The target is the nickel insertion protein of Lactiplantibacillus plantarum.

Target sequence: KLTVLGNVNDKDLLTKLILQETTTIGVRYQTWQRTIMQRHFLTVATPYGNVQVKVATYQDIEKKMPEYADCAQRAQQFHIPFRMVYQAALVAVSKKY

Starting nanobody, numbered sequentially along the chain: QVQLVESGGGLVQAGGSLRLSCAASGSISDMDFLGWYRQAPGKQRELVAVIYPGGITNYADSVEGRSTISSDNAKNTVYLQLSSLKPEDTAVYYCNAFRVIRTPNGLGLQYWGQGTQVTVSS

Predicted complex (target, then binder):
């Protein structure tokens, strides 16, 4: 069973690709509604340099996610485990002023 | 302006223990990260231990299980307890403090001490 999730505007394109690239002669489809969190970025200072943190919100729910690429770069530059940079960024973004 | 002064270094036999102290001229409660680094001759300075806000600590693999970092805000002092010392722990140990000034646009201030020598003999 092959299932493809895509944008509604891409239905015809994805249908053509599935028919071209598989042995099927039919494609079943549905349209789904979704709720998505609002997102913005903050730059936080850590002892290992600046790290971007994605902040996602919906009503009273908030998620703070340091960007992997930034954390990996800082970890490599400072020869420390990725987890230390990630944790430093989480702490910095949560600082109360 | 914060000044950091380390003390407690010296000569110790392998297997021994030392407690390093770092006295700050300003309040360490204003610092977001407090840490210790070390530098052996001919090597790059490396992280030893760090305290994050909330008292969370992290240690370099080379000293995990043999070191404890702590702080005393009333005394404006950061400590590093080293135990089961090995000759490879020989280095100048530096106190470090870091303050996050502004989160949007990432601004911070970093302070270093002058260092204290630890020498571990076999």
């Amino acid at each position: 069973k092959l299932t493809v999730l895509g944008n509604v505007n891409d239905k015809d394109l994805l249908t053509k690709l599935i028919l071209q690239e598989t042995t099927t002669i039919g494609v079943r489809y549905q349209t789904w509604q979704r709720t998505i969190m609002q997102r913005h970025f903050l730059t936080v200072a850590t002892p290992y340099g600046n790290v971007q943190v994605k902040v996602a919100t919906y009503q009273d729910i908030e998620k703070k996610m340091p960007e992997y690429a930034d954390c990996a770069q800082r970890a490599q530059q400072f020869h420390i485990p990725f987890r230390m940079v990630y944790q430093a960024a989480l702490v910095a973004v949560s600082k109360k002023y | 302006q914060v000044q950091l002064v380390e003390s407690g270094g010296g000569l110790v036999q392998a297997g021994g223990s030392l407690r390093l102290s770092c006295a700050a001229s300003g309040s360490i409660s204003d610092m977001d990260f407090l840490g210790w680094y070390r530098q052996a001759p001919g090597k790059q300075r490396e992280l030893v231990a760090v305290i994050y806000p909330g008292g969370i600590t992290n240690y370099a693999d080379s000293v995990e299980g043999r070191s404890t970092i702590s702080s005393d805000n009333a005394k404006n002092t950061v400590y590093l307890q080293l135990s089961s010392l090995k000759p490879e722990d020989t280095a100048v140990y530096y106190c470090n403090a870091f303050r996050v000034i502004r989160t949007p646009n990432g601004l911070g201030l970093q302070y270093w001490g002058q260092g204290t020598q630890v020498t571990v003999s076999s």

All structures and binding outcomes here were computed, not measured.

## Variant 1: Asp32

When p.Asp32Ser was modeled, the complex was severely destabilized. In CDR1, Asp32 had packed against target Lys95 and formed a salt bridge with it. The variant could not be placed reliably, which suggested that a short, neutral serine was no substitute for that charge pair.

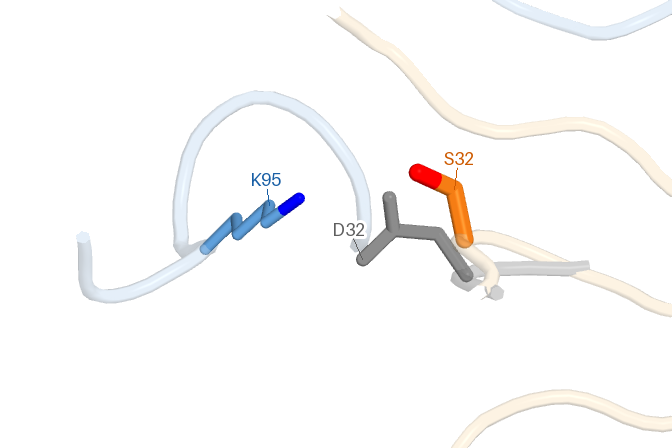
p.Asp32Ser overlaid on the earlier pose near Lys95, with the old side chain gray, the new one orange and target residues blue. Only one of the repeated predictions is pictured each time, with dashes for its possible hydrogen bonds; the text goes by what most predictions agree on, which may be fewer bonds.

## Variant 2: Tyr52

Think of p.Tyr52His as a predicted upgrade to binding. The CDR2 tyrosine had hydrogen-bonded to the backbone of target Met84 and lain against Gln87, Ala88 and Val91. Histidine instead hydrogen-bonded to target Tyr48 and Gln87 and packed against Tyr48, Met84 and Ala88. Its smaller ring, with two polar nitrogens, apparently suited the space between the target's loop and helix.

Framework Leu47 also traded target Ile80 for Tyr48 and Phe78, while binder Thr103 loosened its hold on Leu42 and Tyr97. This variant became the incumbent.

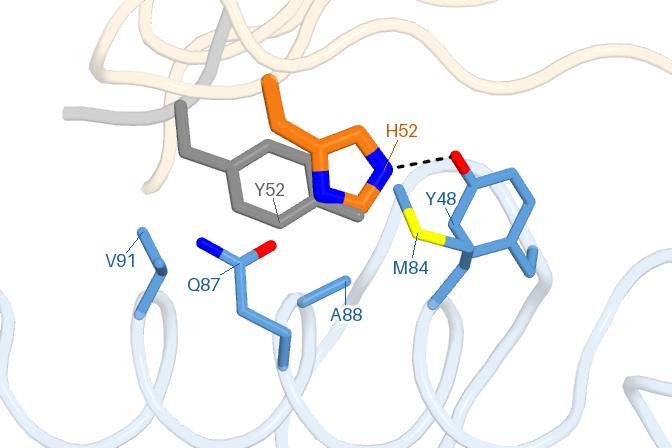
p.Tyr52His among target Tyr48, Met84, Gln87, Ala88 and Val91.

## Variant 3: Phe33 and Val50

What p.Phe33Ile + p.Val50Ile did to predicted binding was weaken it drastically. Phe33 had rested on target Pro47 and Ala88 and reached Val91, while Val50 in CDR2 met Tyr48. No dependable pose emerged. Both swaps stayed hydrophobic, so shape probably mattered, though neither was tested alone.

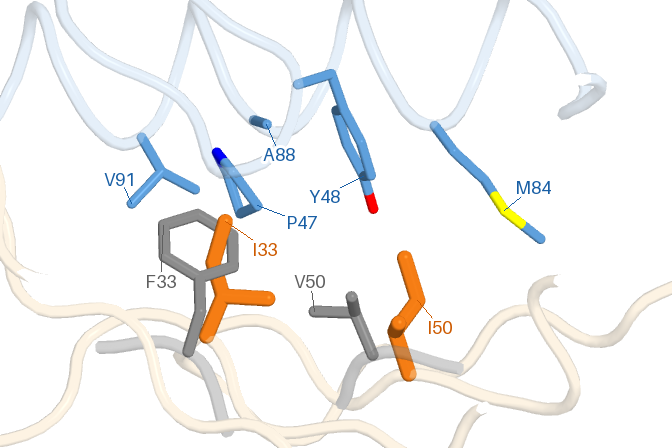
p.Phe33Ile + p.Val50Ile near target Pro47, Tyr48, Met84, Ala88 and Val91.

## Variant 4: Thr103

p.Thr103Phe seemed to leave predicted affinity about intact. In CDR3, the threonine had only grazed target Tyr97, and phenylalanine found no stable partner, so the extra bulk apparently bought nothing. Binder Gly106 lost a backbone bond to target Ala45, and the incumbent stayed.

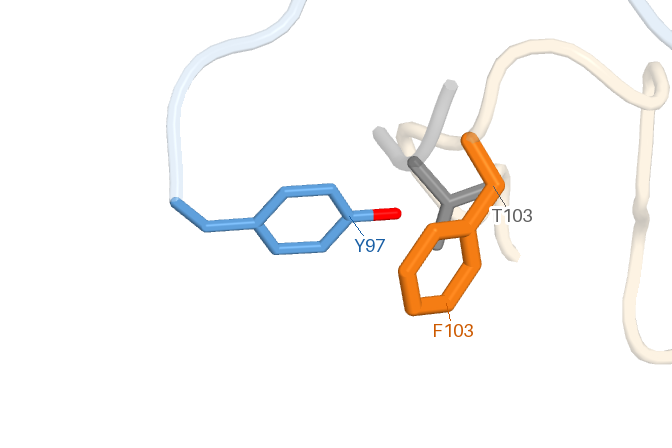
p.Thr103Phe near target Tyr97.

## Variant 5: Thr103 and Gly108

Following p.Thr103Val + p.Gly108Asn, the binder was expected to hold the target more tightly. Valine, shaped like threonine but without the hydroxyl, packed against target Leu42, Val93 and Tyr97, a largely hydrophobic patch. Asn108 settled onto Ala45, which glycine had only brushed. Either gain might have outweighed the contacts lost between binder Phe33 and Val91 and between binder Arg102 and Tyr97. Both mutations were carried forward.

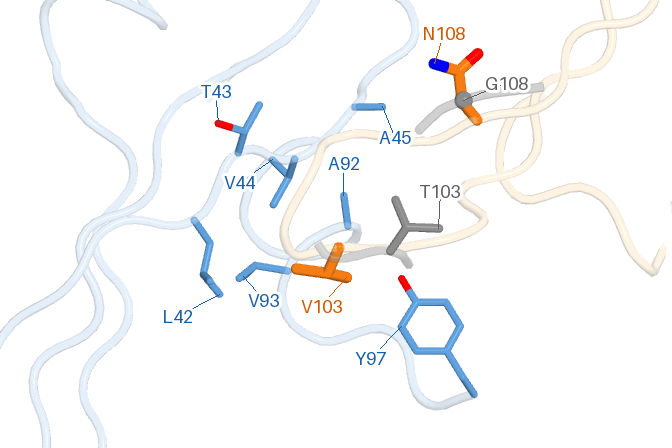
p.Thr103Val + p.Gly108Asn near target Leu42, Ala45, Val93 and Tyr97, with the old binder overlaid on the new pose.

## Variant 6: Four CDR3 positions

Once p.Ile101Leu + p.Arg102Glu + p.Pro104Asp + p.Leu109Asp was in the sequence, computed affinity was higher. Positions 102 and 104 had been marginal. Now the Glu102 backbone bonded to target Tyr97, while Asp104 packed on Leu42 and hydrogen-bonded to the Thr43 backbone. Binder Asn105 gained a main-chain bond to Thr43, although Val103 let go of Leu42.

Position 101 remained peripheral and 109 unengaged. Removing proline may have freed the loop to pair with the target's strand, but no mutation was isolated. All four entered the incumbent.

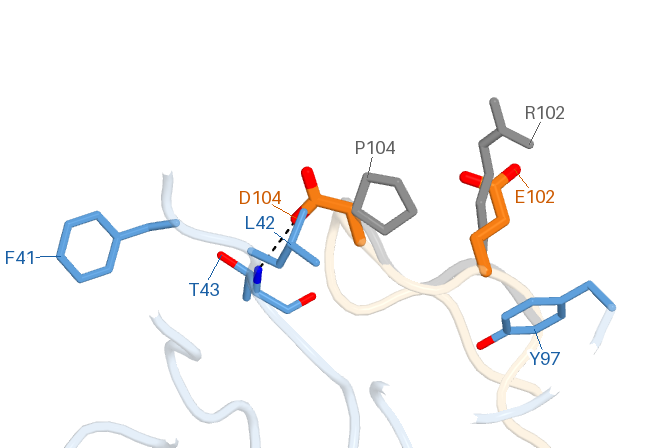
p.Arg102Glu and p.Pro104Asp beside target Phe41, Leu42, Thr43 and Tyr97.

## Variant 7: Asn58 and Asn105

Modeling p.Asn58Tyr + p.Asn105Asp gave a less stable complex. Asn58 in CDR2 had hydrogen-bonded to target Tyr48. Tyrosine kept the packing on Ile80 and Met84 but reached toward Pro81 and the His79 backbone instead, and binder Leu47 and Val50 also lost Tyr48. Asp105 retained its backbone bond to Thr43, making disruption around Tyr48 the likelier cause.

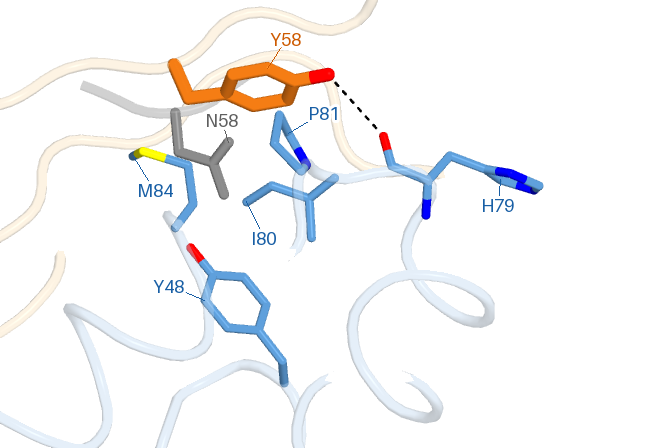
p.Asn58Tyr among target Tyr48, His79, Ile80, Pro81 and Met84.

## Variant 8: Phe33 and CDR3

p.Phe33Ile + p.Asn105Gln + p.Gly106Ser + p.Leu107Pro amounted to a large downgrade in predicted binding. Ile33 still met target Pro47 and Ala88, but positions 105 and 106 lost their backbone bonds to Thr43. The pose shifted, and binder Leu47 came away from Tyr48 and Phe78. Replacing a flexible glycine and adding a proline beside it plausibly distorted the loop.

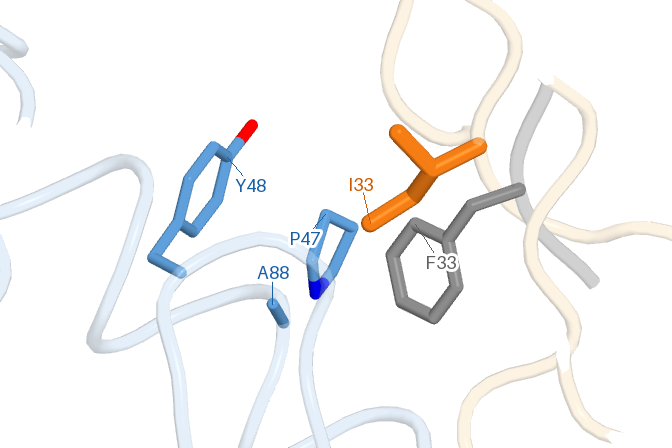
p.Phe33Ile near target Pro47, Tyr48 and Ala88.

## Variant 9: Phe98 and other CDR3 positions

p.Phe98Ser + p.Val103Leu + p.Asn105Val + p.Asn108Gly sharply weakened modeled binding, and no trustworthy pose remained. Phe98 had covered target Ala45, Thr46 and Pro47, which serine was probably too small to do. The other mutations touched the binder's contacts with Val93, Thr43 and Ala45, so the blame could not be assigned.

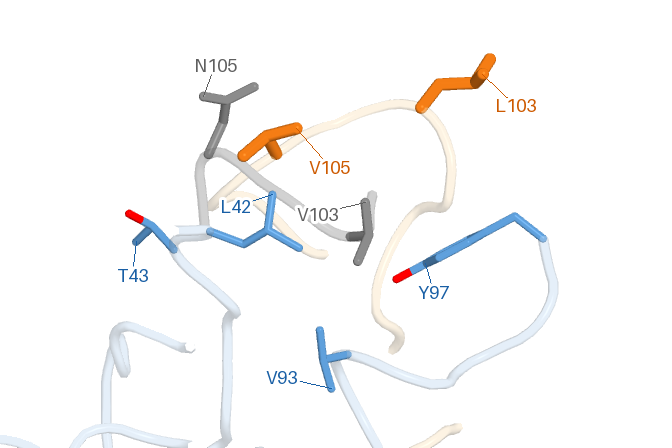
p.Val103Leu and p.Asn105Val overlaid on the earlier pose near target Leu42, Thr43, Val93 and Tyr97.

## Variant 10: CDR1 and CDR2

p.Asp32Asn + p.Phe33Arg + p.Asn58Leu + p.Tyr59Asn seemed to diminish predicted affinity greatly. The set removed the charge facing target Lys95, put a charge where Phe33 had met nonpolar Pro47 and Ala88, and eliminated Asn58's hydrogen-bonding group beside Tyr48. Binder Tyr59 had been peripheral. Without a reliable pose, any of the first three was a plausible culprit.

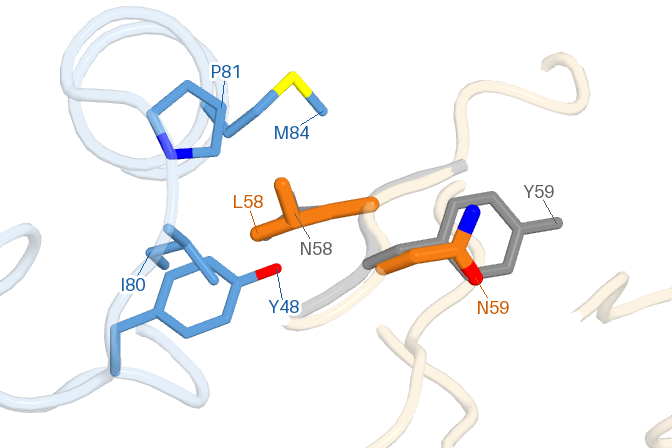
p.Asn58Leu and p.Tyr59Asn overlaid on the earlier pose near target Tyr48, Ile80, Pro81 and Met84.

## Variant 11: Thr57 and CDR3

With p.Thr57Tyr + p.Glu102Trp + p.Val103Gln + p.Asp104Phe, the binder was predicted to bind less tightly. Position 57 still only skimmed target Met84, positions 102 and 103 kept their backbone bonds to Tyr97, and Gln103 still reached Val93. Phe104 packed on Leu42 but lacked aspartate's bond to the Thr43 backbone. That loss may have contributed, as may the lost packing of framework Asp61 on target His79.

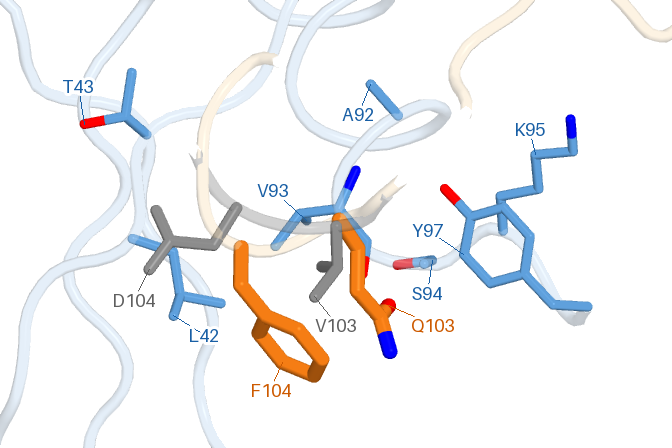
p.Val103Gln and p.Asp104Phe near target Leu42, Thr43, Val93 and Tyr97.

## Variant 12: Pro53 and Phe98

Once p.Pro53Arg + p.Phe98Glu was introduced, computed affinity was much lower and the pose uncertain. Pro53 in CDR2 had packed on target Val91, and Phe98 on Ala45 through Pro47. Both mutations brought charges to largely nonpolar surfaces, where shedding water was probably costly.

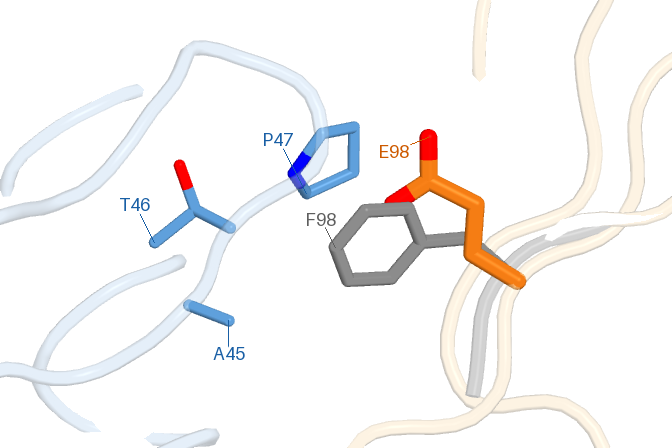
p.Phe98Glu overlaid on the earlier pose beside target Ala45, Thr46 and Pro47.

## Variant 13: CDR2 and CDR3

When p.Val50Ile + p.Pro53His + p.Leu107Tyr + p.Asn108Ile was modeled, the complex was strongly destabilized. Ile50 added target Pro47 to its Tyr48 contact, but His53 and Ile108 kept only glancing contact with Val91 and Ala45, and Tyr107 found no partner. Hydrogen bonds from binder His52 to Gln87 and from Asp61 to His79 also disappeared. The larger side chains may have unseated their neighbors.

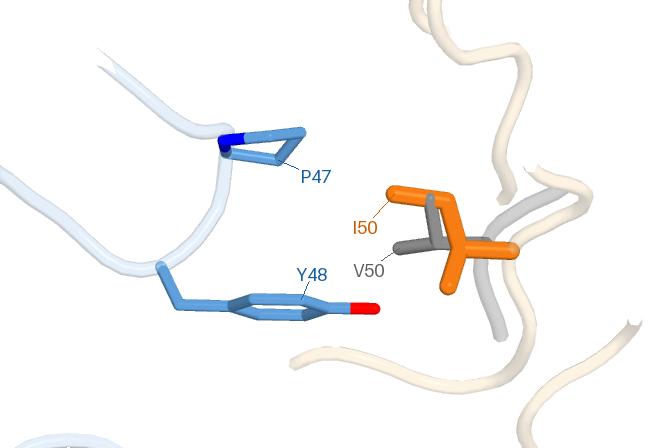
p.Val50Ile beside target Pro47 and Tyr48.

## Variant 14: Pro53 and CDR3

Think of p.Pro53Ala + p.Phe98Met + p.Asn105Tyr + p.Gly106Glu as a steep predicted downgrade. The modeling settled on no credible pose. Methionine may have matched target Ala45 through Pro47 less well than a flat ring, but the residue packing on Val91 and two residues pairing with the Thr43 backbone changed too.

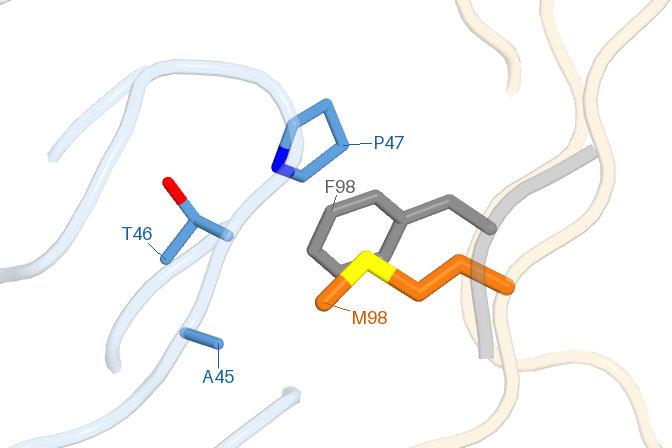
p.Phe98Met near target Ala45, Thr46 and Pro47.

## Variant 15: All three CDRs

The modeled effect of p.Phe33Tyr + p.Ile56Leu + p.Thr57Asp + p.Leu107Ile was to weaken binding. Tyr33 preserved the packing on target Pro47 and Ala88, and the other three positions had little contact before or after. However, binder Val50 and His52 both lost target Tyr48. The local contacts did not reveal which mutation caused that.

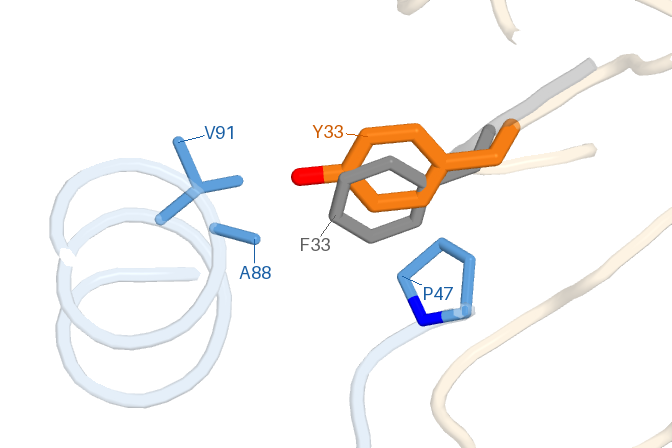
p.Phe33Tyr near target Pro47, Ala88 and Val91.

## Variant 16: Asp32, Pro53 and CDR3

p.Asp32Ser + p.Pro53Ser + p.Phe98Tyr + p.Val103Thr appeared to cut predicted affinity severely, leaving the binder without a convincing pose. Three residues that had packed on target Val91, Pro47 and Val93 became more polar. Still, removing the salt bridge to Lys95 had been very damaging alone and might have sufficed here.

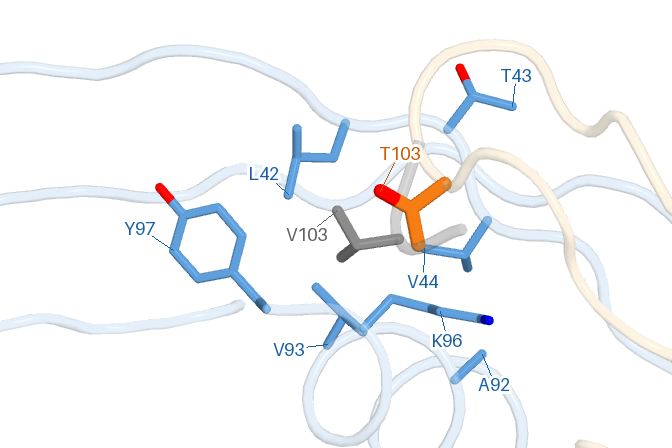
p.Val103Thr near target Leu42, Val93 and Tyr97.

## Variant 17: His52

Following p.His52Ala, the binder was expected to hold the target less tightly. Alanine kept none of histidine's contacts with target Tyr48, Met84, Gln87 and Ala88. Binder Val50 and Asn58 lost Tyr48 as well, suggesting that histidine helped organize its neighbors around that ring.

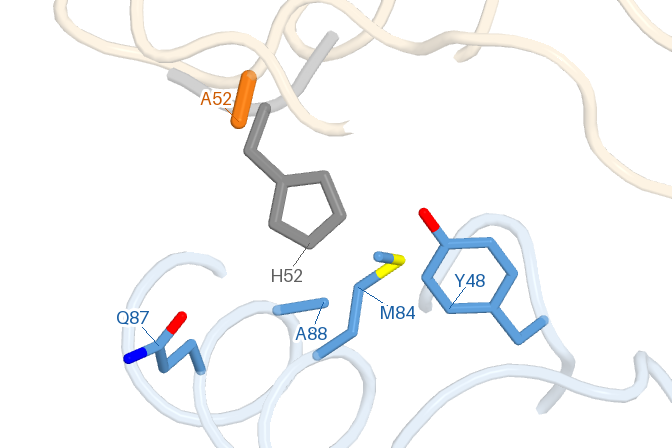
p.His52Ala among target Tyr48, Met84, Gln87 and Ala88.

## Variant 18: His52 and Asn105

With p.His52Gln + p.Asn105Gln in the sequence, computed affinity was far lower. Gln52 made neither of histidine's hydrogen bonds and only grazed target Gln87, Ala88 and Val91, while Gln105 kept its backbone bond to Thr43. Polarity without the ring apparently did not suffice, though the contacts left unexplained why this pair fared worse than alanine alone.

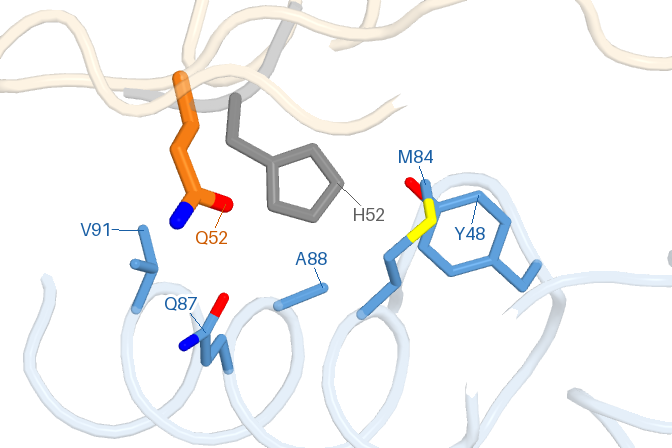
p.His52Gln among target Tyr48, Met84, Gln87, Ala88 and Val91.

## What the target wants

The best design was variant 6, with a confidently modeled interface and much stronger predicted binding than the start. It carried p.Tyr52His + p.Ile101Leu + p.Arg102Glu + p.Thr103Val + p.Pro104Asp + p.Gly108Asn + p.Leu109Asp.

Final sequence: QVQLVESGGGLVQAGGSLRLSCAASGSISDMDFLGWYRQAPGKQRELVAVIHPGGITNYADSVEGRSTISSDNAKNTVYLQLSSLKPEDTAVYYCNAFRVLEVDNGLNDQYWGQGTQVTVSS

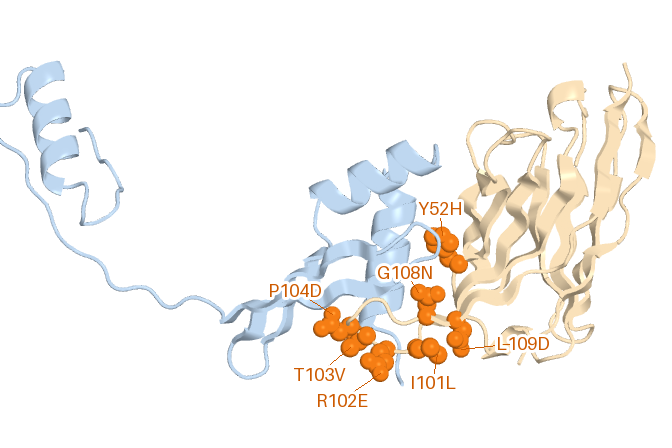
The final complex, with the target pale blue, the binder pale orange and side chains that differ from the start as orange spheres.

The predictions most clearly favored two binder residues, both tested by single mutations: an acidic Asp32 opposite target Lys95, and His52 bridging Tyr48 and Gln87. Binder Leu47, Val50 and the small, polar Asn58 completed the cluster around target Tyr48.

Combined mutations gave softer support for Phe33 and Phe98 flanking target Pro47, and for Pro53 against Val91. In CDR3, the models favored a compact, nonpolar Val103 against target Val93, Asn108 on Ala45, and Asp104 with the backbone of Asn105 and Gly106 bonding to Thr43.

The predictions argued against neutralizing Asp32, loosening the Tyr48 cluster, placing charges on nonpolar patches, or altering the backbone flexibility around Gly106. Adding bulk at the edges of the interface brought no evident predicted gain.